Reading the interface of a minibinder for an Imm51 family protein

The target, an Imm51 family immunity protein from Corynebacterium: MATDTPELFRLMDREGVSNLFAATDTGAISEEVEEVVSKAGYEPHGYFIEGLASFLLASNGQAPEELSFDSEAGMFSVIGSKEVLGPLKQQLSELFANPSELKKIIDRAVAAGVELED

The starting design, a 64-residue minibinder: SFKEDLKLWPRLRLDFSAEQHQAMKAASSEEERRAIEAEYGRKFGEADDFLDAIFAERRRELAQ

This is the structural model for those sequences.
């Protein structure tokens, strides 16, 4: 109970439409991840995650503009296909479970000029 | 429209999940836990109904 946290990234898939989403205001993001993100100069809200997602998609050779992002401070959300969003869910979930790897990706995104919250 | 409605659905689903989680943490008896599960079973059903309606509208739009 005390160590039970809700799954952060969720995927809805129905009739050829997928929605990948995460609440950033419910306590599902660990303190370690919050610290890593804060030390990098950001907050782990929906806009930040959207920026990371865009970077990961570009790194995968995919065009982020083919997806429909609708993030806000309290929620990351994107609509697209399962073929794109399934792997993205796995990448994001692994990063948010591994703060040291998340730090590396943030550093790479910044070096590449990606906006992670502006 | 379909995309506008689908943007609303995940917030609703996440809110219900977070509410249930907090209520279960506060529950002090099996009776309370069962009541919470019944209440949120109904609320998750409402969210499913909303998603069904969203996709029913999409099917109508595609049939035009």
């Amino acid at each position: 109970m005390a160590t039970d946290t809700p799954e952060l990234f969720r995927l809805m898939d129905r009739e050829g439409v997928s929605n990948l989403f995460a609440a950033t205001d419910t306590g599902a993001i660990s303190e370690e991840v919050e610290e890593v993100v804060s030390k990098a100069g950001y907050e782990p809200h929906g806009y930040f995650i959207e920026g990371l997602a865009s970077f990961l998609l570009a790194s995968n050779g995919q065009a982020p503009e083919e997806l429909s992002f609708d993030s806000e401070a309290g929620m990351f959300s994107v609509i697209g296909s399962k073929e794109v969003l399934g792997p993205l869910k796995q990448q994001l979930s692994e990063l948010f479970a591994n703060p040291s790897e998340l730090k590396k990706i943030i550093d790479r995104a910044v070096a590449a000029g990606v906006e992670l919250e502006d | 429209s379909f995309k506008e409605d689908l943007k609303l659905w995940p917030r609703l689903r996440l809110d219900f999940s977070a509410e249930q989680h907090q209520a279960m943490k506060a529950a002090s008896s099996e009776e309370e836990r069962r009541a919470i599960e019944a209440e949120y079973g109904r609320k998750f059903g409402e969210a499913d109904d909303f998603l069904d309606a969203i996709f029913a509208e999409r099917r109508r739009e595609l049939a035009q």

The binder lays two helices against the target's strands and neighboring loops. The strands present nonpolar side chains, including Met12, Val17, Phe21, Met75 and Ile79, along with the basic Arg10 and Arg14. The loops supply the acidic Glu15, Asp25, Asp70 and Glu72. All structures and effects on binding described here come from computation, with none measured in a laboratory. Each mutant is built from and compared with the running best, initially the starting design.

What happens with L6Q and M24I together? In the binder's first helix, Leu6 rests against the target's Met12 and Ile79, while Met24 makes no lasting contact. The mutant scores far below the start and has no reliable docked structure. Putting a polar amide against nonpolar side chains is the likelier cause, though M24I could also contribute.

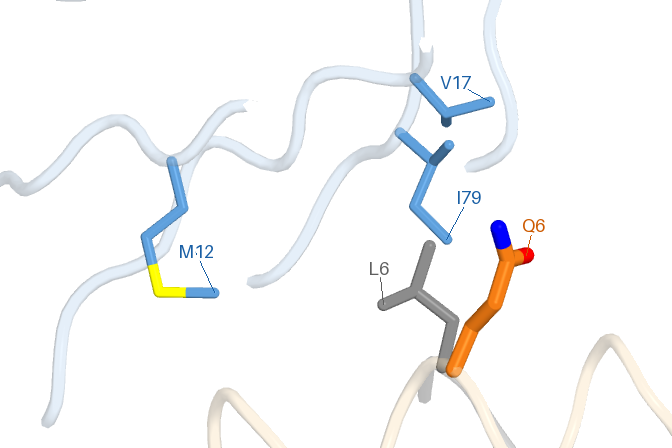
L6Q beside the target's Met12, Val17 and Ile79, with the old side chain gray, the new one orange and target residues blue. In every panel, a dashed line is a polar contact in that particular model; the text goes by what most predictions agree on, which may be fewer bonds.

How does R59F fare? Arg59, in the binder's second helix, forms a salt bridge with the target's Glu15. Predicted binding is far weaker, and the binder's placement becomes uncertain. Phenylalanine has no charge to offer the carboxylate, which suggests that this pairing helps hold the helix in place.

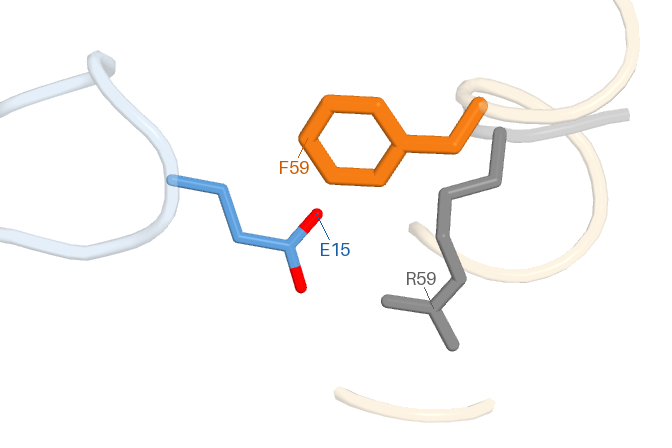
R59F near the target's Glu15, overlaid on the earlier design's pose.

What about combining R11Y and R58Y? The binder's Arg11 pairs with the target's Asp25, hydrogen-bonds to the Gly74 backbone and touches Met75. Its Arg58 hydrogen-bonds to the target's Glu15 backbone and touches Val17. The calculation strongly disfavors the mutant and finds no dependable complex. Neutral rings probably cannot reproduce these polar contacts, but the two swaps cannot be judged separately.

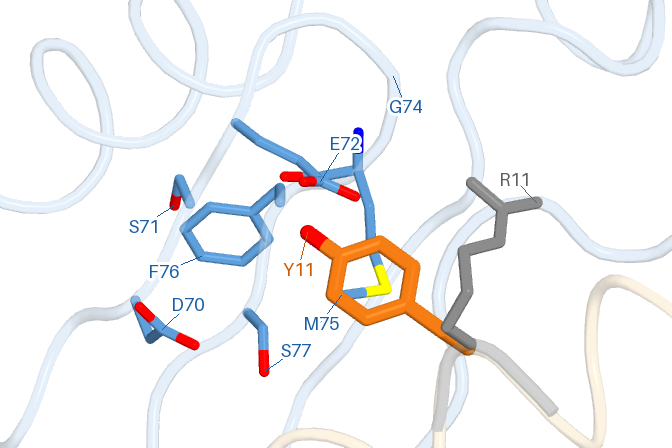
R11Y near the target's Asp70, Glu72, Gly74 and Met75, overlaid on the earlier design's pose.

What does F55I do? The binder's Phe55 spreads across the target's Met12, Arg14, Glu15 and Val17. The swap is expected to hurt badly, and no convincing binding arrangement emerges. Isoleucine is also hydrophobic, so shape is the likely problem: a shorter side chain that branches near the backbone may not reach across this patch.

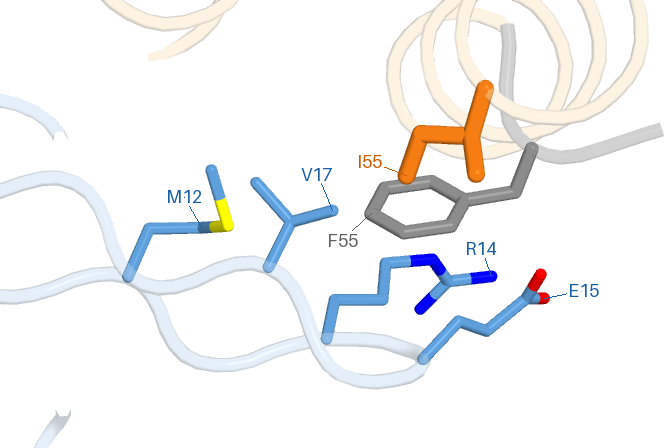
F55I with the target's Met12, Arg14, Glu15 and Val17.

Where does A35E leave the design? Ala35, in the binder's second helix, has no consistent contact with the target. The mutant scores about level with the start and is not kept. The glutamate also stays clear of the target, presumably leaving its charge to the solvent.

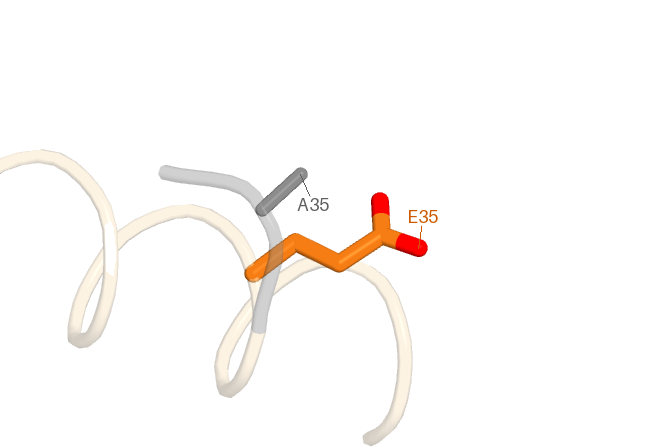
A35E, with no target residue near enough to be drawn.

How do K3L and L6I perform? The binder's Lys3 only grazes the target's Ser68 and Ile79, while Leu6 lies against Met12 and Ile79. Predicted binding is weaker. Leu3 brushes Ile79, and Ile6 keeps Ile79 but trades Met12 for Asn19. The binder's Leu51 also loses touch with the target's Arg14. Moving the branch at position 6 may spoil the fit against Met12, although K3L is not cleared.

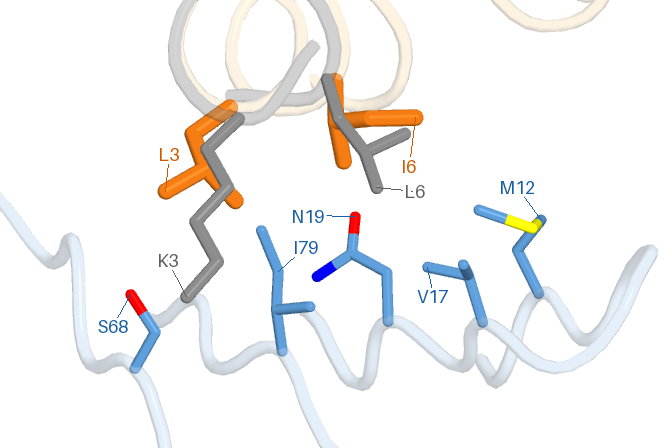
L6I and K3L with the target's Met12, Asn19, Ser68 and Ile79.

What is the effect of R59H? The binder's Arg59 is again the partner of the target's Glu15. This mutant scores far below the start, with no trustworthy placement. Histidine is shorter than arginine and mostly uncharged at neutral pH. Together with R59F, this points to a need for positive charge with enough reach.

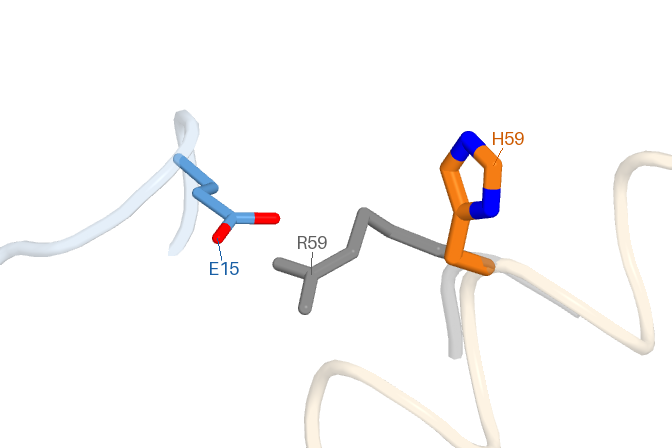
R59H near the target's Glu15, overlaid on the earlier design's pose.

How does the calculation treat L6Y with L51Y? Both binder leucines touch the target's Met12, with Leu6 also meeting Ile79 and Leu51, on the second helix, meeting Arg14. It strongly disfavors the pair and cannot settle on a complex. Bulky rings may crowd the space around Met12, though either swap could be responsible.

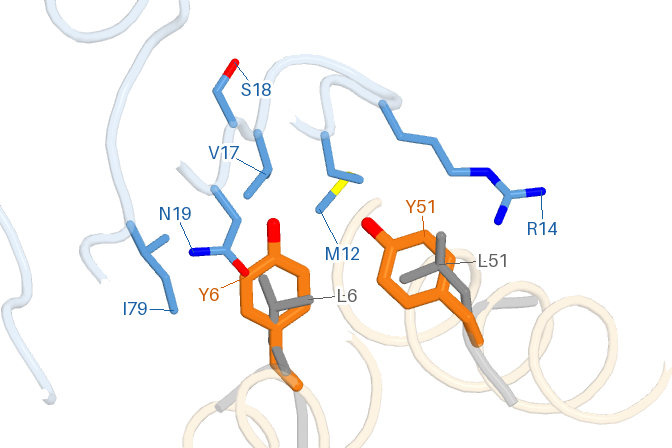
L6Y and L51Y near the target's Met12, Arg14 and Ile79, overlaid on the earlier design's pose.

What comes of R13F? Arg13, in the binder's first helix, sits close to the target's Arg10, which is also positive. Predicted binding is stronger, and the mutant becomes the running best. Phe13 lies against both Arg10 and Phe21 of the target. The swap probably relieves charge repulsion while adding a ring, which suits both an arginine's flat guanidinium group and an aromatic neighbor.

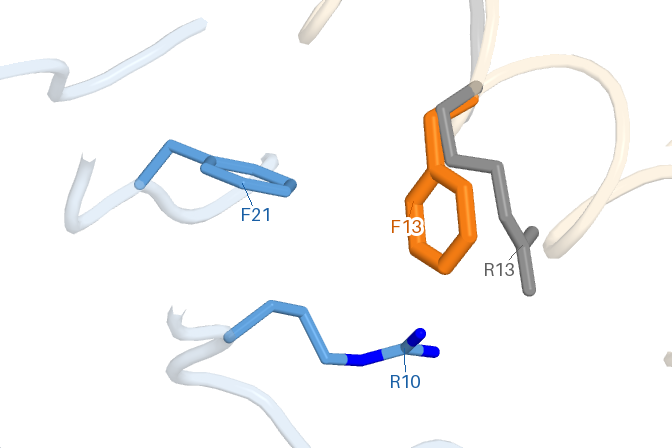
R13F with the target's Arg10 and Phe21.

With Phe13 in place, how do L51V and R58Q fare? The binder's Leu51 contacts the target's Met12 and Arg14, and Arg58 reaches Val17 and the Glu15 backbone. The pair is expected to hurt greatly, and the docking is unreliable. Both replacements are shorter, so either might fall short of its partners.

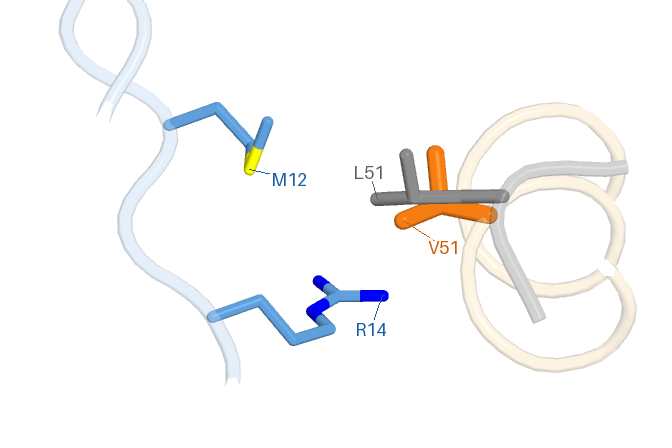
L51V with the target's Met12 and Arg14.

What follows from R11D plus D52A? The binder's Arg11 makes a salt bridge with the target's Asp25, and its Asp52 makes one with the target's Arg14. The mutant scores far below the running best, without a credible bound structure. Neither bridge can form, and Asp11 would bring a negative charge toward acidic loops. Either change could explain the loss.

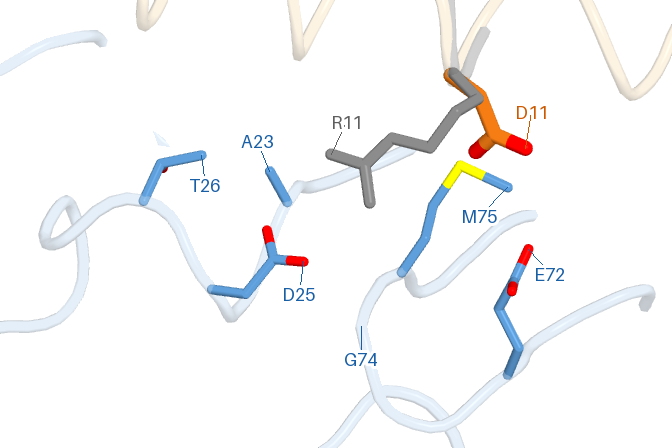
R11D near the target's Asp25, Glu72, Gly74 and Met75, overlaid on the earlier design's pose.

How about L6H with D52Y? The binder's Leu6 covers the target's Met12 and Ile79, and Asp52 pairs with the target's Arg14. Predicted binding is much weaker, and the binder finds no clear position. A polar ring plausibly suits the nonpolar patch poorly, and tyrosine gives up the charge pairing, but their shares are unknown.

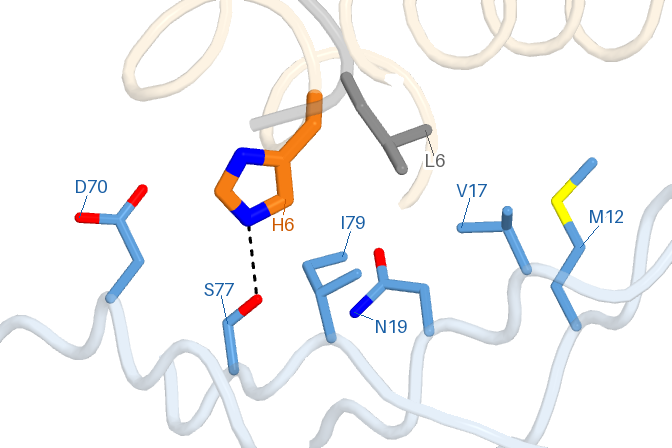
L6H with the target's Met12, Val17, Asn19 and Ile79.

Where do K7M and L51I land? The binder's Lys7 touches the target's Asp70 and forms a salt bridge with it, while Leu51 meets Met12 and Arg14. The mutant lands below the running best. Met7 contacts Ser68, Asp70 and Ile79 without the bridge, and Ile51 retains only Met12. Elsewhere, the binder's Arg11 gains a bridge to Glu72 and its Arg58 leaves Val17. The lost charge pair or the poorer reach at position 51 could be the cause.

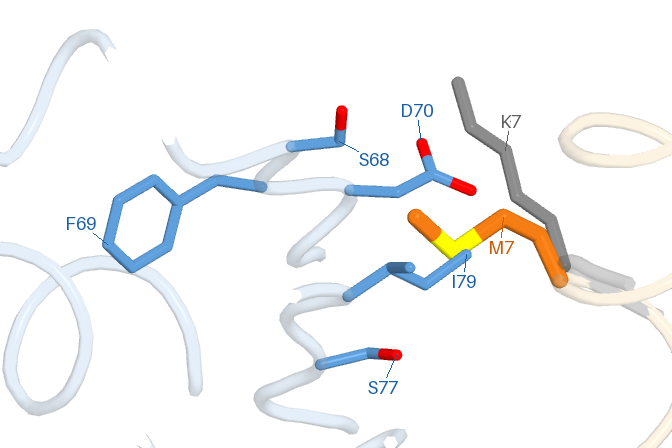
K7M with the target's Ser68, Asp70 and Ile79.

What does R58L do alone? The binder's Arg58 touches the target's Val17 and donates a hydrogen bond to the Glu15 backbone. The calculation strongly disfavors the swap, leaving the bound arrangement in doubt. Leucine lacks that donor, but tyrosine and glutamine, which have donors, also appeared in poorly scoring pairs. Arginine's length or its charge near the acidic loop may therefore matter.

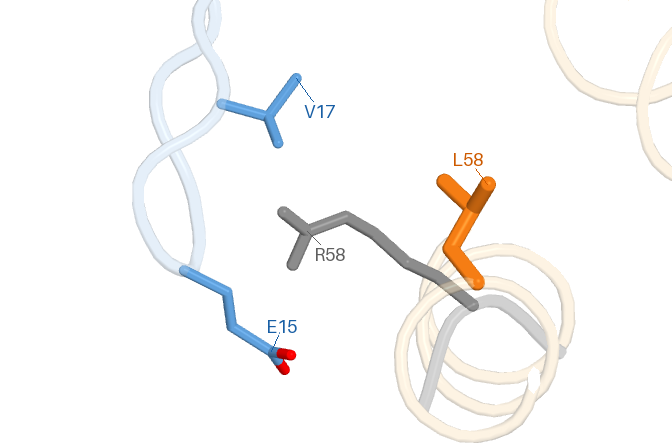
R58L near the target's Glu15 and Val17, overlaid on the earlier design's pose.

What results from L6T and F55M? The binder's Leu6 sits on the target's Met12 and Ile79, and Phe55 spans Met12, Arg14, Glu15 and Val17. Predicted binding is far weaker, with no well-defined complex. Small, polar threonine probably covers the nonpolar patch badly, though this pair alone cannot separate its effect from the methionine's.

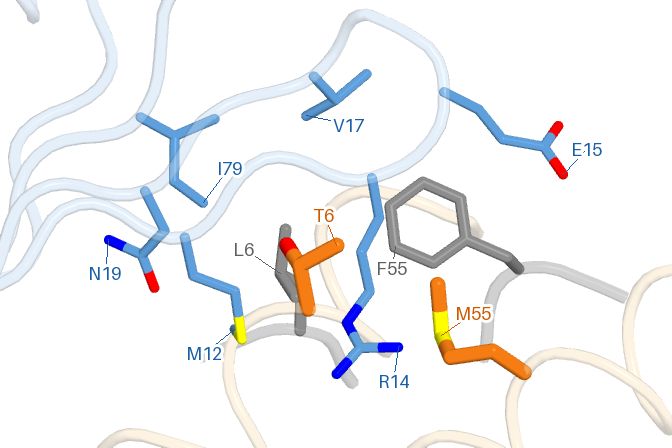
F55M and L6T with the target's Met12, Arg14, Glu15, Val17 and Ile79.

How do R11K and L14Y compare with the running best? The binder's Arg11 pairs with the target's Asp25, while Leu14 nestles among Phe21, Ala22, Ala23 and Met75. The mutant scores far below it. Lys11 touches Met75 and bridges to Asp70 and Glu72 instead. Tyr14 leaves Phe21 and Ala22, keeps Ala23 and Met75, and reaches Gly74 and Asp25, hydrogen-bonding to the latter. Other binder residues shift too: His21 gains a hydrogen bond to the Thr26 backbone, but Lys7 loses its bridge to Asp70 and Ser17 its bond to Arg10. The new polar contacts apparently do not repay the disturbed fit.

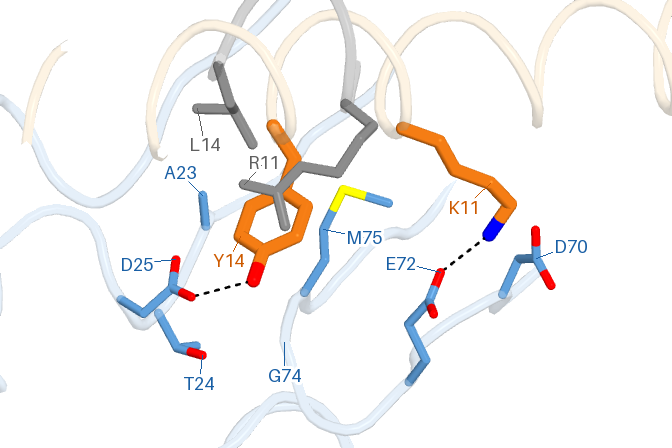
L14Y and R11K with the target's Ala23, Asp25, Asp70, Glu72, Gly74 and Met75.

What is the outcome of K7S? The binder's Lys7 lies against the target's Asp70 in a salt bridge. Predicted binding is essentially unchanged, and the swap is not kept. Ser7 hardly reaches Asp70, while the binder's Arg11 picks up Glu72 and its Lys3 meets Ser68. Its Ala18 and Arg58 let go of Thr26 and Val17. The Lys7 bridge seems dispensable, which makes L51I the likelier source of the drop when it accompanied K7M.

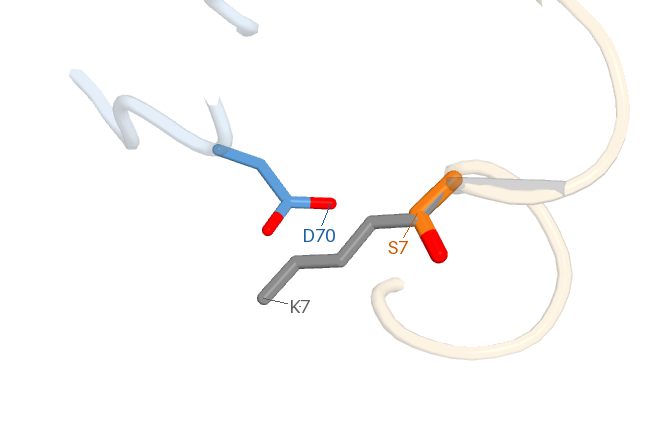
K7S with the target's Asp70.

What do P10A and Q20Y do together? In the binder's first helix, Pro10 touches the target's Phe21, and Gln20 has no persistent contact. The calculation favors the mutant, which becomes the running best. Ala10 still meets Phe21, and Tyr20 makes no regular contact. The binder's Lys7 gains contact with Glu72 and a hydrogen bond to the Asp70 backbone, and its Lys3 settles against Ile79. Arg58 loses both its contacts, so those alone cannot explain its sensitivity. Replacing proline restores a backbone hydrogen-bond donor and may relax the helix, but neither swap was tried alone.

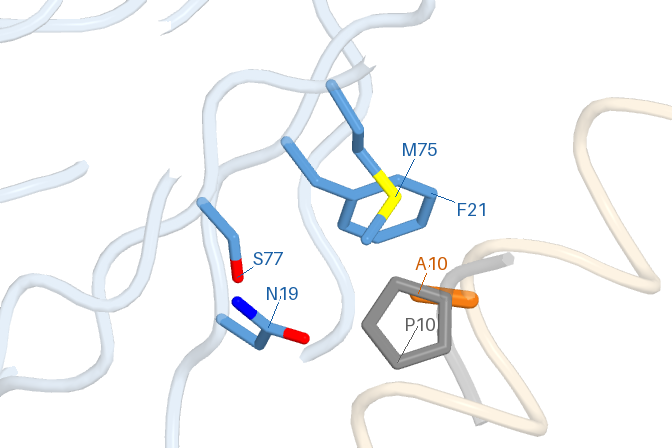
P10A with the target's Asn19, Phe21, Met75 and Ser77.

How does S17D combine with F55M? The binder's Ser17 hydrogen-bonds to the target's Arg10, and Phe55 covers Met12, Arg14, Glu15 and Val17. The mutant scores about the same as the running best and is not kept. Asp17 forms a salt bridge with Arg10, Met55 holds only Arg14 and Glu15, and the binder's Arg58 returns to Val17. A gain may be offsetting a loss, or both swaps may be neutral. Long, flexible methionine is at least tolerable here, which casts more suspicion on L6T in the earlier pair.

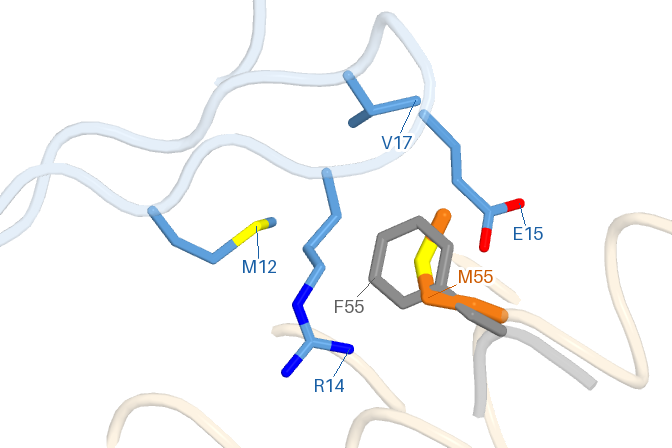
F55M with the target's Met12, Arg14, Glu15 and Val17.

The best design overall carries P10A, R13F and Q20Y, and scores far above the start with a confidently predicted interface: SFKEDLKLWARLFLDFSAEYHQAMKAASSEEERRAIEAEYGRKFGEADDFLDAIFAERRRELAQ

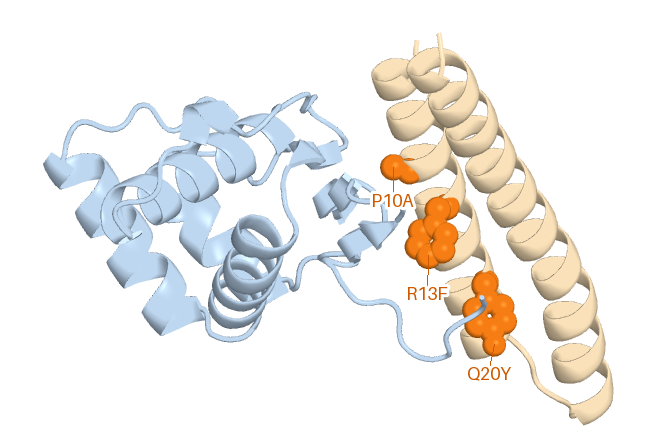
The final complex, with the target pale blue, the binder pale orange and side chains that differ from the start as orange spheres.

For this target, the predictions favor closely fitted nonpolar side chains over the strands. On the binder, that means Leu6 against Met12 and Ile79, Trp9 and Leu14 around Phe21, and Leu51 beside Arg14. Position 55 suits phenylalanine, with methionine tolerated alongside S17D. The clearest single gain is Phe13, which replaces a like charge beside the target's Arg10 and also meets Phe21. Ala10 and Tyr20 are favored as a pair.

Around that core, the predictions favor complementary charges: the binder's Arg59 for Glu15, Arg11 for Asp25 and Asp52 for Arg14. Arg58 is worth retaining, although its contacts do not explain why, whereas positions 7 and 35 show some freedom. The calculations argue against neutral rings at position 59, isoleucine at 55, and a positive charge facing the target's Arg10. Every mutant replacing Leu6, Arg11, Leu14, Leu51 or Asp52 also scores lower, even with similar side chains, though each carried a second swap and the evidence there is less direct.